Client: The target is a pyridoxamine 5'-phosphate oxidase family protein from Leptotrichiaceae.

Target sequence: MDIKKEFETIMKDQAQIALATSVNDIPNVRITNFFYCGDSKALFFGSAKNSKKIEEFASNSHVAFTTVPKNESKYVRAQGIIKKSEKTVYDVKEAFVAKNPKMEFIIDNFGDNLDLFEIPLSEVTVTLENQEVHKLKL

Starting nanobody: QVQLQESGGGLVQAGGSLRLSCAASAAIEQLDVMGWYRQAPGKERAAAAAAFGNVDRPAADSVKGRFTISRDNAKNTVYLQMNSLKPEDTAVYYCAAWKFDGGQYDYWGQGTQVTVSS

Co-folded model of the target and the binder:
């Protein structure tokens, strides 16, 4: 069994994460679309400028997430330090569009109103269909 | 579930104006991508104008300068102002909305017919 390959498949095939934040011990969580870049070992997502979650990241950059499976029981969980990327959504447009075609219209017309965030990953937890749980160092 | 209802369509002479309304059954602030799409007979549905957050844009060069999207969040309503109408603007116009981040559904109205006579 190749846990790294299972991880990469989940990150490619699942479209959404539930992203958890915390400010002064009060948690919040929301669903966001994402893509994972194996070369940089980071998870990326775009956010509209002035969204409430950006204020939460600025207050506390420690986050956690789970991928959200649809018709399967496999998923990935991780913790990380979120940061605003030096890249723009235009720089990563192809990766976004490959995962969600609607992103082409949004980036082409509204890319200036989006910020790009990234979560560098070093260790993830992979849960497989037989309820096996594996930690994977990246 | 959000429901969208268009109104304001009808018959208008070329050069005229119409204002379409799209009433939402719930607060539209949480649906941060909104648009008007149109489908002429025998053609694919295409974007006419769209808004994301506080940014509004015409989506097609053929309507640039003639169509303006706006919204009134207090009334949960999105508008499409159509000026200098041409026969080629004849179509069924649909209001659509979705949440940019993490949304599961696109919401669509039933459509309103706009007919521009020469």
């Amino acid at each position: 069994m190749d846990i790294k390959k299972e991880f990469e498949t989940i990150m490619k095939d699942q479209a959404q994460i539930a992203l958890a934040t915390s400010v002064n011990d009060i948690p919040n969580v929301r669903i966001t679309n994402f893509f994972y870049c194996g070369d940089s070992k980071a998870l990326f997502f775009g956010s509209a400028k002035n969204s409430k979650k950006i204020e939460e990241f600025a207050s506390n950059s420690h986050v956690a997430f789970t991928t959200v499976p649809k018709n399967e029981s496999k998923y990935v969980r991780a913790q990380g330090i979120i940061k605003k990327s030096e890249k723009t959504v235009y720089d990563v447009k192809e990766a976004f569009v490959a995962k969600n075609p609607k992103m082409e219209f949004i980036i082409d017309n509204f890319g200036d109103n989006l910020d790009l965030f990234e979560i560098p990953l070093s260790e993830v937890t992979v849960t497989l269909e037989n309820q096996e749980v594996h930690k994977l160092k990246l | 579930q959000v429901q969208l209802q268009e109104s304001g369509g009808g018959l208008v002479q070329a050069g005229g104006s119409l204002r379409l309304s799209c009433a939402a059954s719930a607060a539209i602030e949480q649906l941060d991508v909104m648009g008007w799409y149109r489908q002429a007979p025998g053609k694919e549905r295409a974007a006419a104008a769209a808004a994301f957050g506080n940014v509004d844009r015409p989506a097609a060069d053929s309507v640039k300068g003639r169509f303006t999207i706006s919204r009134d969040n207090a009334k949960n309503t999105v508008y499409l102002q159509m000026n200098s109408l041409k026969p080629e603007d004849t179509a069924v116009y649909y209001c659509a909305a979705w949440k940019f981040d993490g949304g599961q559904y696109d919401y669509w109205g039933q459509g309103t017919q706009v007919t521009v006579s020469s």

Consultant: All structures and changes in binding here come from a model's predictions, not from laboratory measurements.

Client: Numbering straight along each chain, what does Gly102Arg in the binder's CDR3 do?

Consultant: It is predicted to bind much more weakly than the starting design, which stays the baseline. Gly102 makes a backbone hydrogen bond to the target's Gln16, and with arginine there the model cannot place the binder reliably. A long, charged side chain may not fit the loop as it sits in this design.

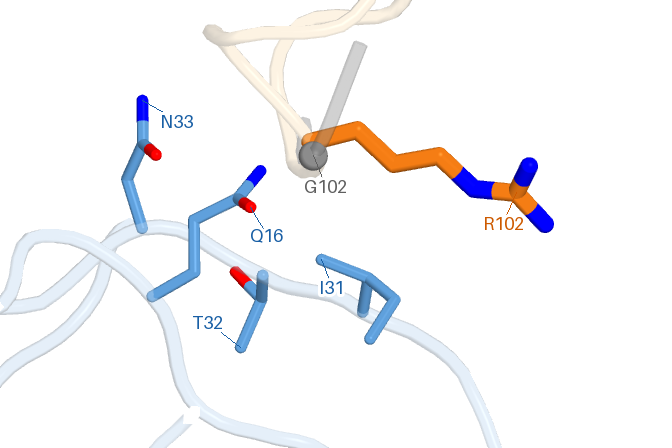
Gly102Arg near target Gln16, Ile31, Thr32 and Asn33, with the old side chain gray, the new one orange and target residues blue. Throughout, dashed lines are the polar contacts of just the one model drawn; the text counts only contacts that most of the models share.

Client: What about Asp101Asn/Gly102Asp, in the same loop?

Consultant: This candidate is far less likely to bind, by the model. Asp101 has a hydrogen bond to target Thr32 and a salt bridge with target Lys53; after the swaps, no dependable arrangement emerges. Moving the negative charge one position along may break that pairing, although losing the flexible glycine could matter too.

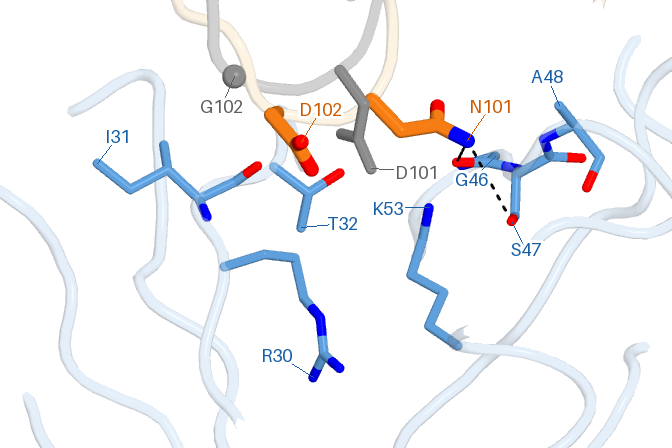
Asp101Asn/Gly102Asp, with target residues including Thr32, Ser47 and Lys53.

Client: How does Arg57Lys/Pro58Ala in CDR2 fare?

Consultant: The modelled interaction gets stronger, and both swaps enter the baseline. Arg57 lay against the target's Asn109 and Phe110, whereas Lys57 only grazes Phe110. However, Ala58 meets target Phe105, Asn109 and Phe110, where proline had no consistent contact.

Nearby, binder Ala47 reaches target Phe105, and binder Asp56 gains contact with target Phe110 and a hydrogen bond to Asn113. The binder's Gly102 loses its bond to target Gln16. Removing proline may let CDR2 settle against this aromatic, helical surface, but neither swap can be credited alone.

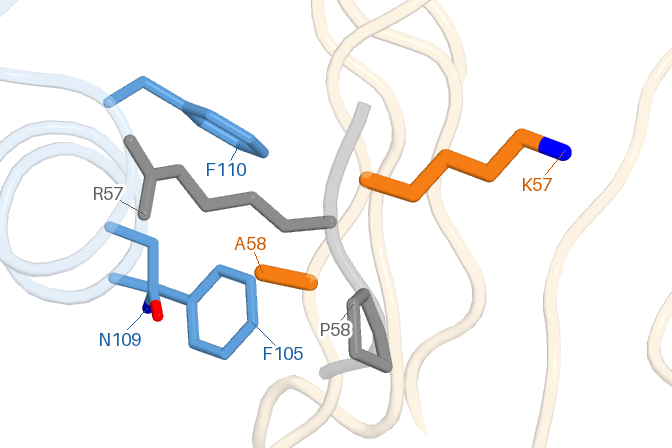
Arg57Lys/Pro58Ala beside target Phe105, Asn109 and Phe110.

Client: And Gly102Arg on this baseline?

Consultant: Here it is predicted to bind more tightly, and it is carried forward. Glycine was only brushing the target. The binder now shifts, and Arg102 lies against target Lys53, Glu56 and Phe57, forming a salt bridge with Glu56 and a backbone hydrogen bond to Ser47. Framework Tyr37 also gains a hydrogen bond to the backbone of target Lys102.

These gains apparently outweigh having the target's positive Arg30 and Lys53 close by. The same swap hurt the starting design, so its value depends on the CDR2 changes.

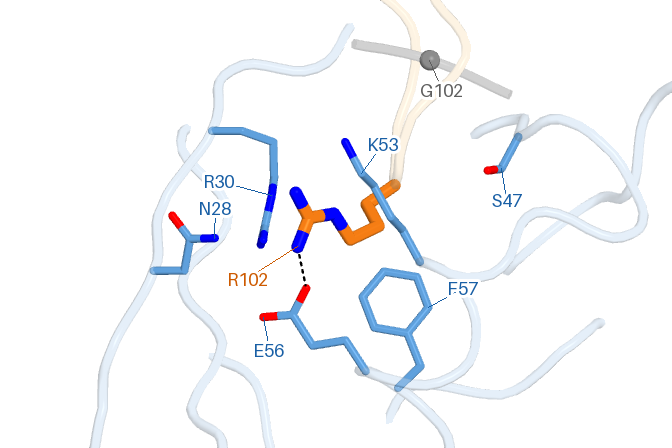
Gly102Arg near target Arg30, Ser47, Lys53, Glu56 and Phe57, with the old binder overlaid on the new pose.

Client: What happens with Phe52Leu in CDR2?

Consultant: It underperforms badly in silico. Leucine touches target Phe110 and Asn113 just as phenylalanine does, while binder Phe100 loses target Ala48 and binder Val33 trades target Phe110 for Ile106. Those changes hardly explain so large a drop. Perhaps a flat ring fits against Phe110 better than a branched side chain.

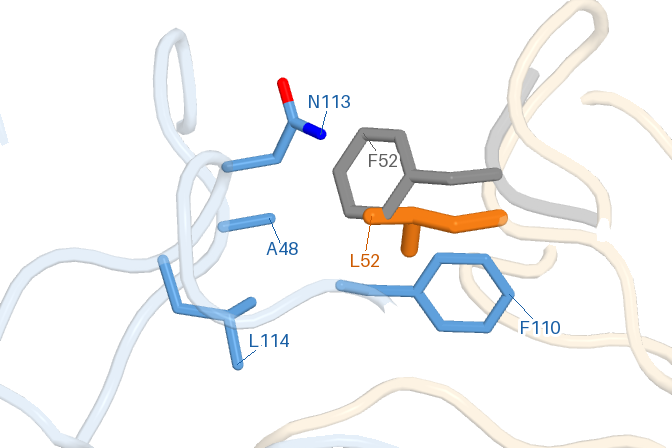
Phe52Leu with target Ala48, Phe110, Asn113 and Leu114.

Client: And the pair Phe52Leu/Lys57Thr?

Consultant: Predicted binding is much weaker. In the baseline, Phe52 rests on target Phe110 and Asn113, and Lys57 skims Phe110; this candidate has no trustworthy placement. Threonine evidently does not make up for the leucine.

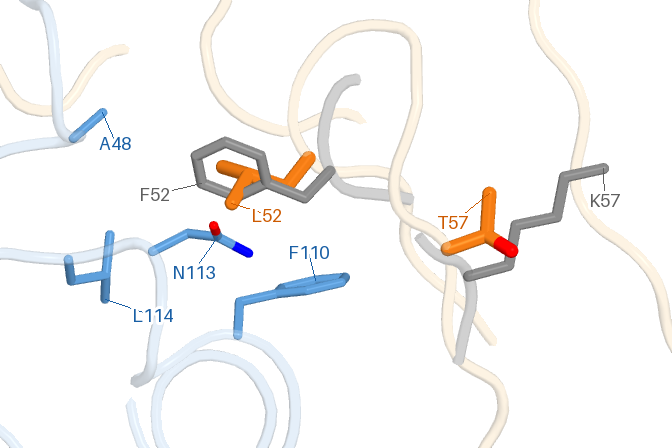
Phe52Leu/Lys57Thr near target Ala48, Phe110, Asn113 and Leu114.

Client: What does Ala59Pro, further along CDR2, do?

Consultant: By the model, binding becomes far less likely. Ala59 only lightly touches target Phe105, yet proline leaves the complex uncertain. Proline restricts the backbone and removes an amide hydrogen, so it may distort the stretch that presents the binder's Ala58.

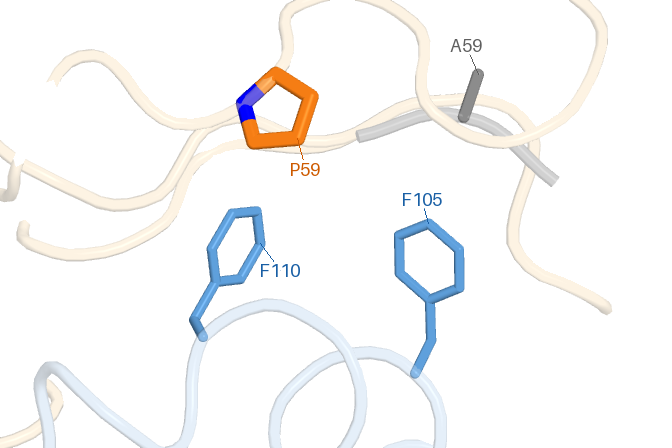
Ala59Pro overlaid on the earlier design's pose, beside target Phe105 and Phe110.

Client: How about Lys57Thr/Gln104Asp, spanning CDR2 and CDR3?

Consultant: The modelled interaction gets weaker. Position 57 grazes target Phe110 either way. Gln104, though, uses its backbone to hydrogen-bond with target Thr32 and Asn33, bonds to the backbone of target Gly46, and rests against Asn33 and Phe96. Aspartate gives all this up for faint contact with target Gln16 and Ile31. The shorter, charged side chain is the likelier cause, though the swaps come together.

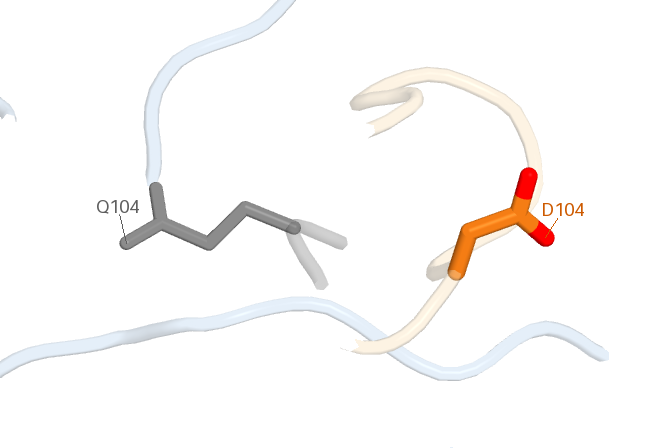
Gln104Asp, with the old binder overlaid on the new pose and no target residue near enough to draw.

Client: What comes of Asp56Val/Tyr105Ser?

Consultant: That candidate is predicted to bind far more weakly. In CDR2, Val56 keeps contact with target Phe110 but lacks aspartate's hydrogen bond to Asn113. In CDR3, Tyr105 leaned on target Ile31, while the small serine finds no lasting partner. The binder also moves. Either the lost polar bond or the lost ring could be responsible.

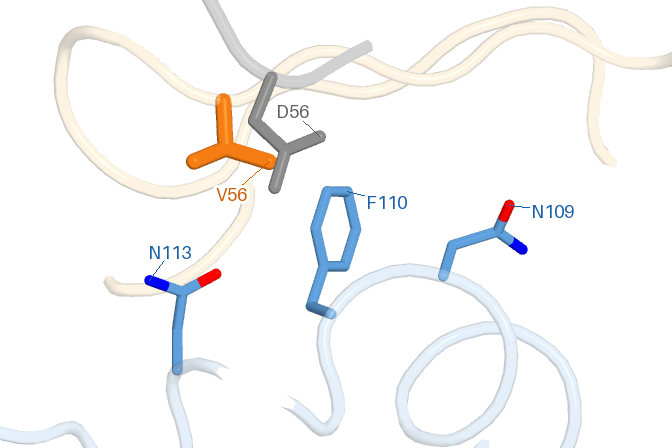
Asp56Val beside target Asn109, Phe110 and Asn113.

Client: And Val33Asp in CDR1?

Consultant: In silico, it falls far below the baseline. Val33 sits against target Phe110, and with aspartate the model finds no convincing complex. Burying a charge against a nonpolar surface means stripping away its water with little in return, which is a plausible reason.

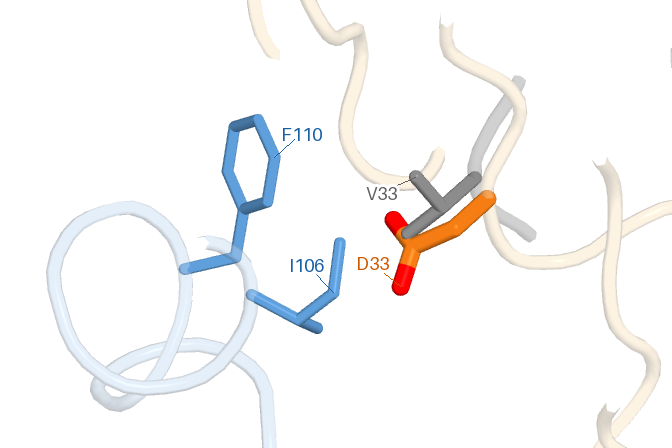
Val33Asp overlaid on the earlier design's pose, near target Ile106 and Phe110.

Client: What about Phe100Ile/Asp106Glu in CDR3?

Consultant: Predicted binding is about the same, so the baseline stays. Phe100 contacts target Ser47, Ala48, Met103, Ile106 and Leu114, with backbone hydrogen bonds to the first two. Isoleucine keeps only Met103 and Leu114. Binder position 106 exchanges a hydrogen bond to target Asn33 for a salt bridge with target Lys102.

As the binder shifts, its Phe52 gains target Ala48 and Leu114, while its Arg102 loses the salt bridge with target Glu56. Gains and losses may simply cancel.

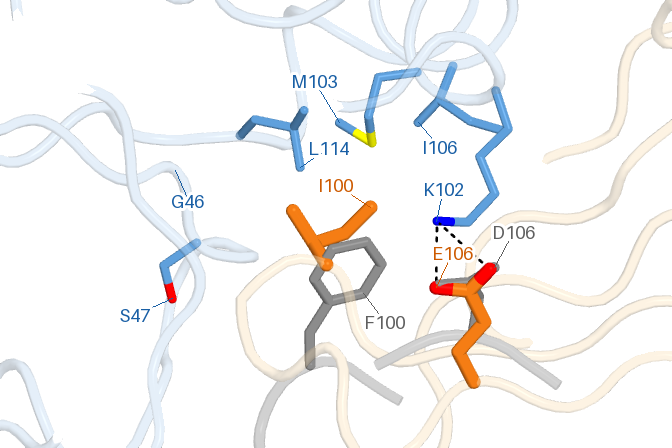
Phe100Ile/Asp106Glu near target Ser47, Lys102, Met103, Ile106 and Leu114, with the old binder overlaid on the new pose.

Client: How does Phe52His do?

Consultant: The modelled interaction weakens sharply. Histidine still meets target Phe110 and Asn113, although binder Gln104 loses its backbone bond to target Thr32 and its packing against Asn33. The local contacts give no clear explanation; a smaller, more polar ring may be a poor match for Phe110.

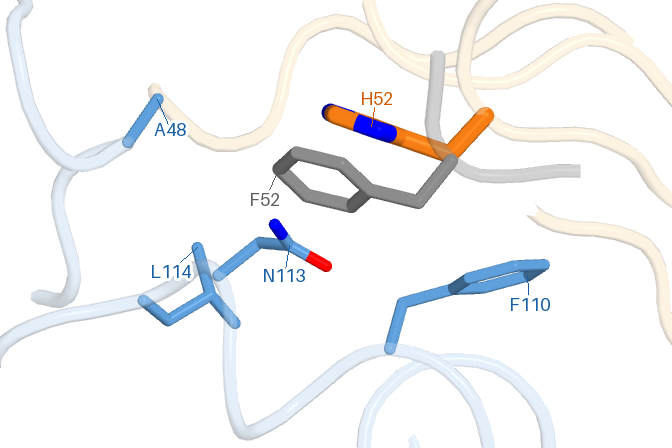
Phe52His with target Ala48, Phe110, Asn113 and Leu114.

Client: And Phe52Asn/Lys57Trp?

Consultant: The model makes it much less likely to bind. Asn52 retains target Phe110 but loses Asn113, and tryptophan, for all its size, only skims Phe110 as lysine did. Binder Asp56 loses its hold on target Phe110 and Asn113, and binder Ala58 leaves target Phe105. The pair seems to loosen CDR2 beyond the swapped positions.

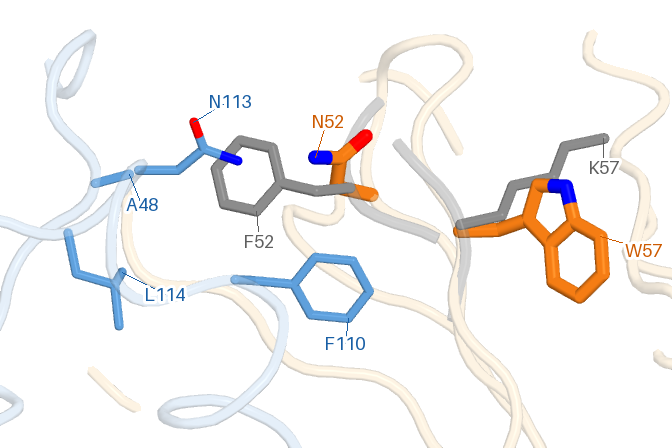
Phe52Asn/Lys57Trp near target Ala48, Phe110, Asn113 and Leu114.

Client: What does Phe52Leu/Phe100Val give?

Consultant: It underperforms in silico. Leu52 keeps target Phe110 and Asn113 and adds Leu114. Val100 holds target Met103 and Leu114 but loses Ile106 and the backbone bonds to Ser47 and Ala48. The binder repositions, taking its Tyr37 off target Lys102, while its Asp101 gains backbone bonds to target Thr32 and Asn33. That rearrangement might be why the loss is milder than with Phe52Leu alone.

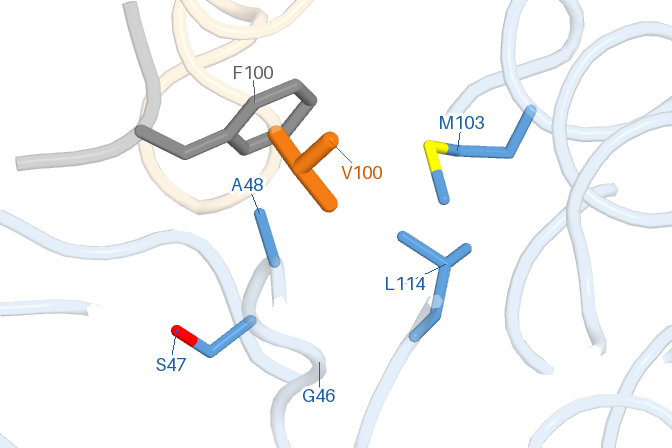
Phe100Val near target Ser47, Ala48, Met103 and Leu114, with the old binder overlaid on the new pose.

Client: What about Ala50Phe in CDR2?

Consultant: Binding is expected to be much weaker. Ala50 nestles against target Phe105 and Phe110, and with phenylalanine the binder has no reliable position. Although the surface is aromatic, there is probably no room here for another ring.

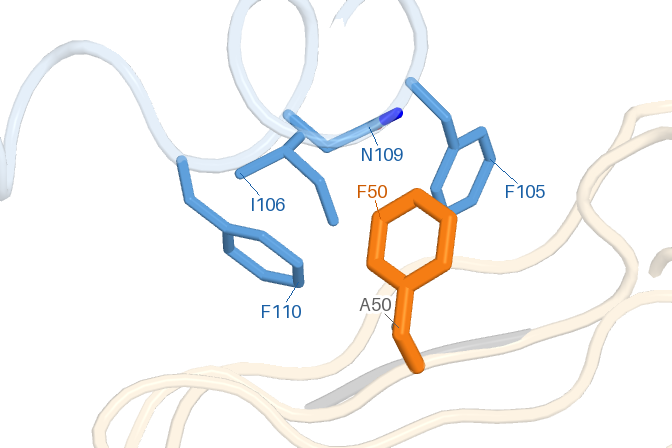
Ala50Phe overlaid on the earlier design's pose, with target Phe105, Ile106, Asn109 and Phe110.

Client: How does Gly53Ser/Tyr105Phe fare?

Consultant: It outperforms in silico and becomes the baseline. Position 53, in CDR2, has no consistent target contact before or after. In CDR3, the binder's new Phe105 keeps tyrosine's contact with target Ile31 and adds Gln16. Binder Trp98, Arg102 and Gln104 also gain contacts with target Met103, Ile54 and Phe45, respectively. Dropping the hydroxyl may let the loop sit more snugly, but serine could contribute indirectly by shaping CDR2.

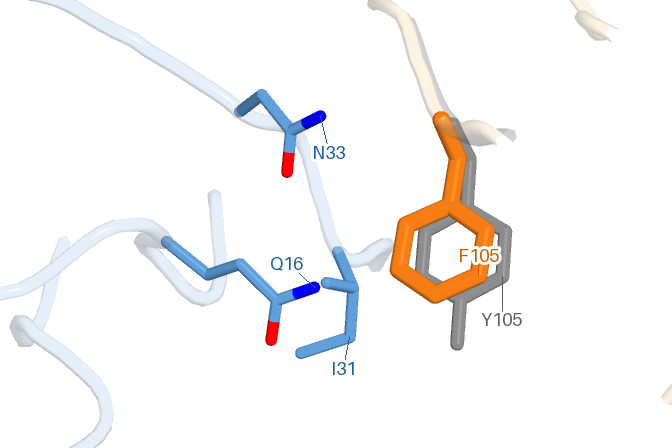
Tyr105Phe beside target Gln16, Ile31 and Asn33.

Client: And Gly103Pro/Gln104Asp in CDR3?

Consultant: The modelled interaction becomes far weaker. Gly103 lightly touched target Thr32 and the strand from Phe45 to Ser47. With the binder displaced, proline instead meets target Asn33, Asn100 and Met103 and makes a backbone bond to Lys102. Asp104 hydrogen-bonds to target Asn100, but glutamine's links to target Thr32, Asn33, Phe45, Gly46 and Phe96 disappear. The new contacts apparently cannot replace that network.

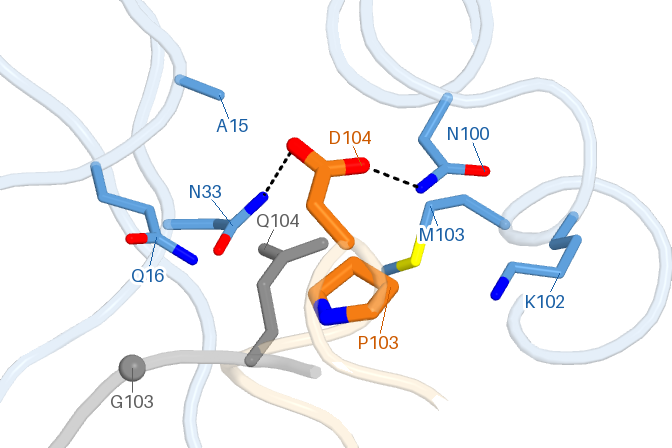
Gly103Pro/Gln104Asp near target Asn33, Asn100, Lys102 and Met103, with the old binder overlaid on the new pose.

Client: What does Phe52Leu do on the current baseline?

Consultant: It is again predicted to bind much more weakly. Phe52 lies against target Phe110 and Asn113, and with leucine the model cannot settle on a placement. The preference for phenylalanine persists in this background.

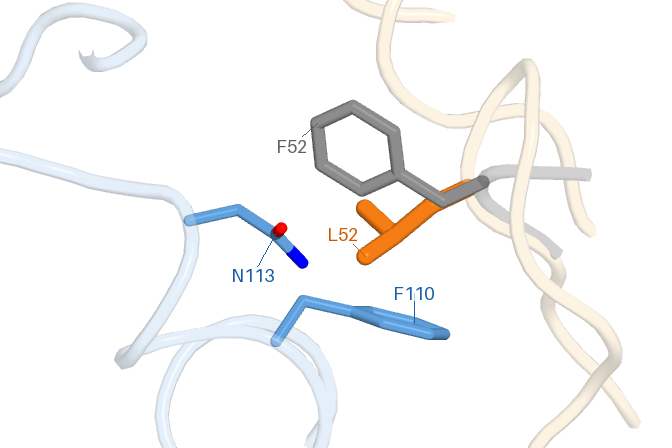
Phe52Leu overlaid on the earlier design's pose, beside target Phe110 and Asn113.

Client: Which design comes out best overall?

Consultant: The one carrying Gly53Ser/Arg57Lys/Pro58Ala/Gly102Arg/Tyr105Phe. It is predicted to bind far more tightly than the starting nanobody, and its interface is modelled with confidence.

Final sequence: QVQLQESGGGLVQAGGSLRLSCAASAAIEQLDVMGWYRQAPGKERAAAAAAFSNVDKAAADSVKGRFTISRDNAKNTVYLQMNSLKPEDTAVYYCAAWKFDRGQFDYWGQGTQVTVSS

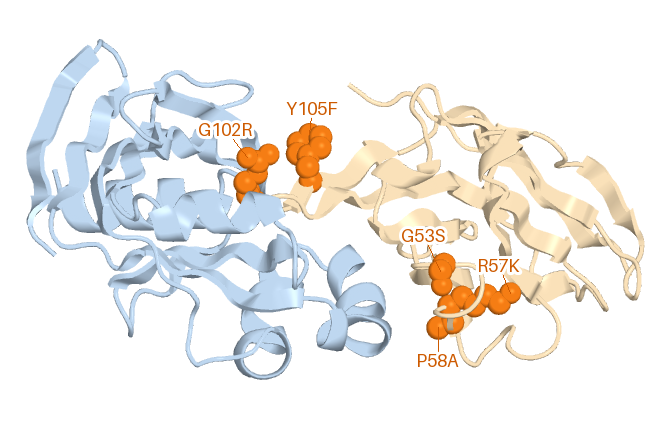
The whole final complex, with the target pale blue, the binder pale orange and side chains that differ from the start as orange spheres.

Client: So what does this target want from a binder?

Consultant: The predictions favor a close, mostly nonpolar fit around the target's helical Phe105, Ile106 and Phe110. On the binder, that means Val33, small alanines at 47, 50 and 58, Trp98 and especially phenylalanine at 52, with Asp56 hydrogen-bonding to target Asn113. Binder position 100 supplies a hydrophobic side chain for target Met103 and Leu114: phenylalanine serves, as does isoleucine alongside Asp106Glu.

Elsewhere in CDR3, they favor Asp101 pairing with target Lys53, Gln104 hydrogen-bonding to the target's strands, and a ring at 105 against target Ile31. Binder Arg102 reaches target Glu56, but it helps only in the design that already has Arg57Lys/Pro58Ala.

They disfavor a negative charge at binder position 33, bulk at 50, proline at 59 and smaller or more polar replacements for Phe52. Asp101Asn/Gly102Asp, Asp56Val/Tyr105Ser and the pairs containing Gln104Asp are also best avoided, though the blame within each pair remains uncertain.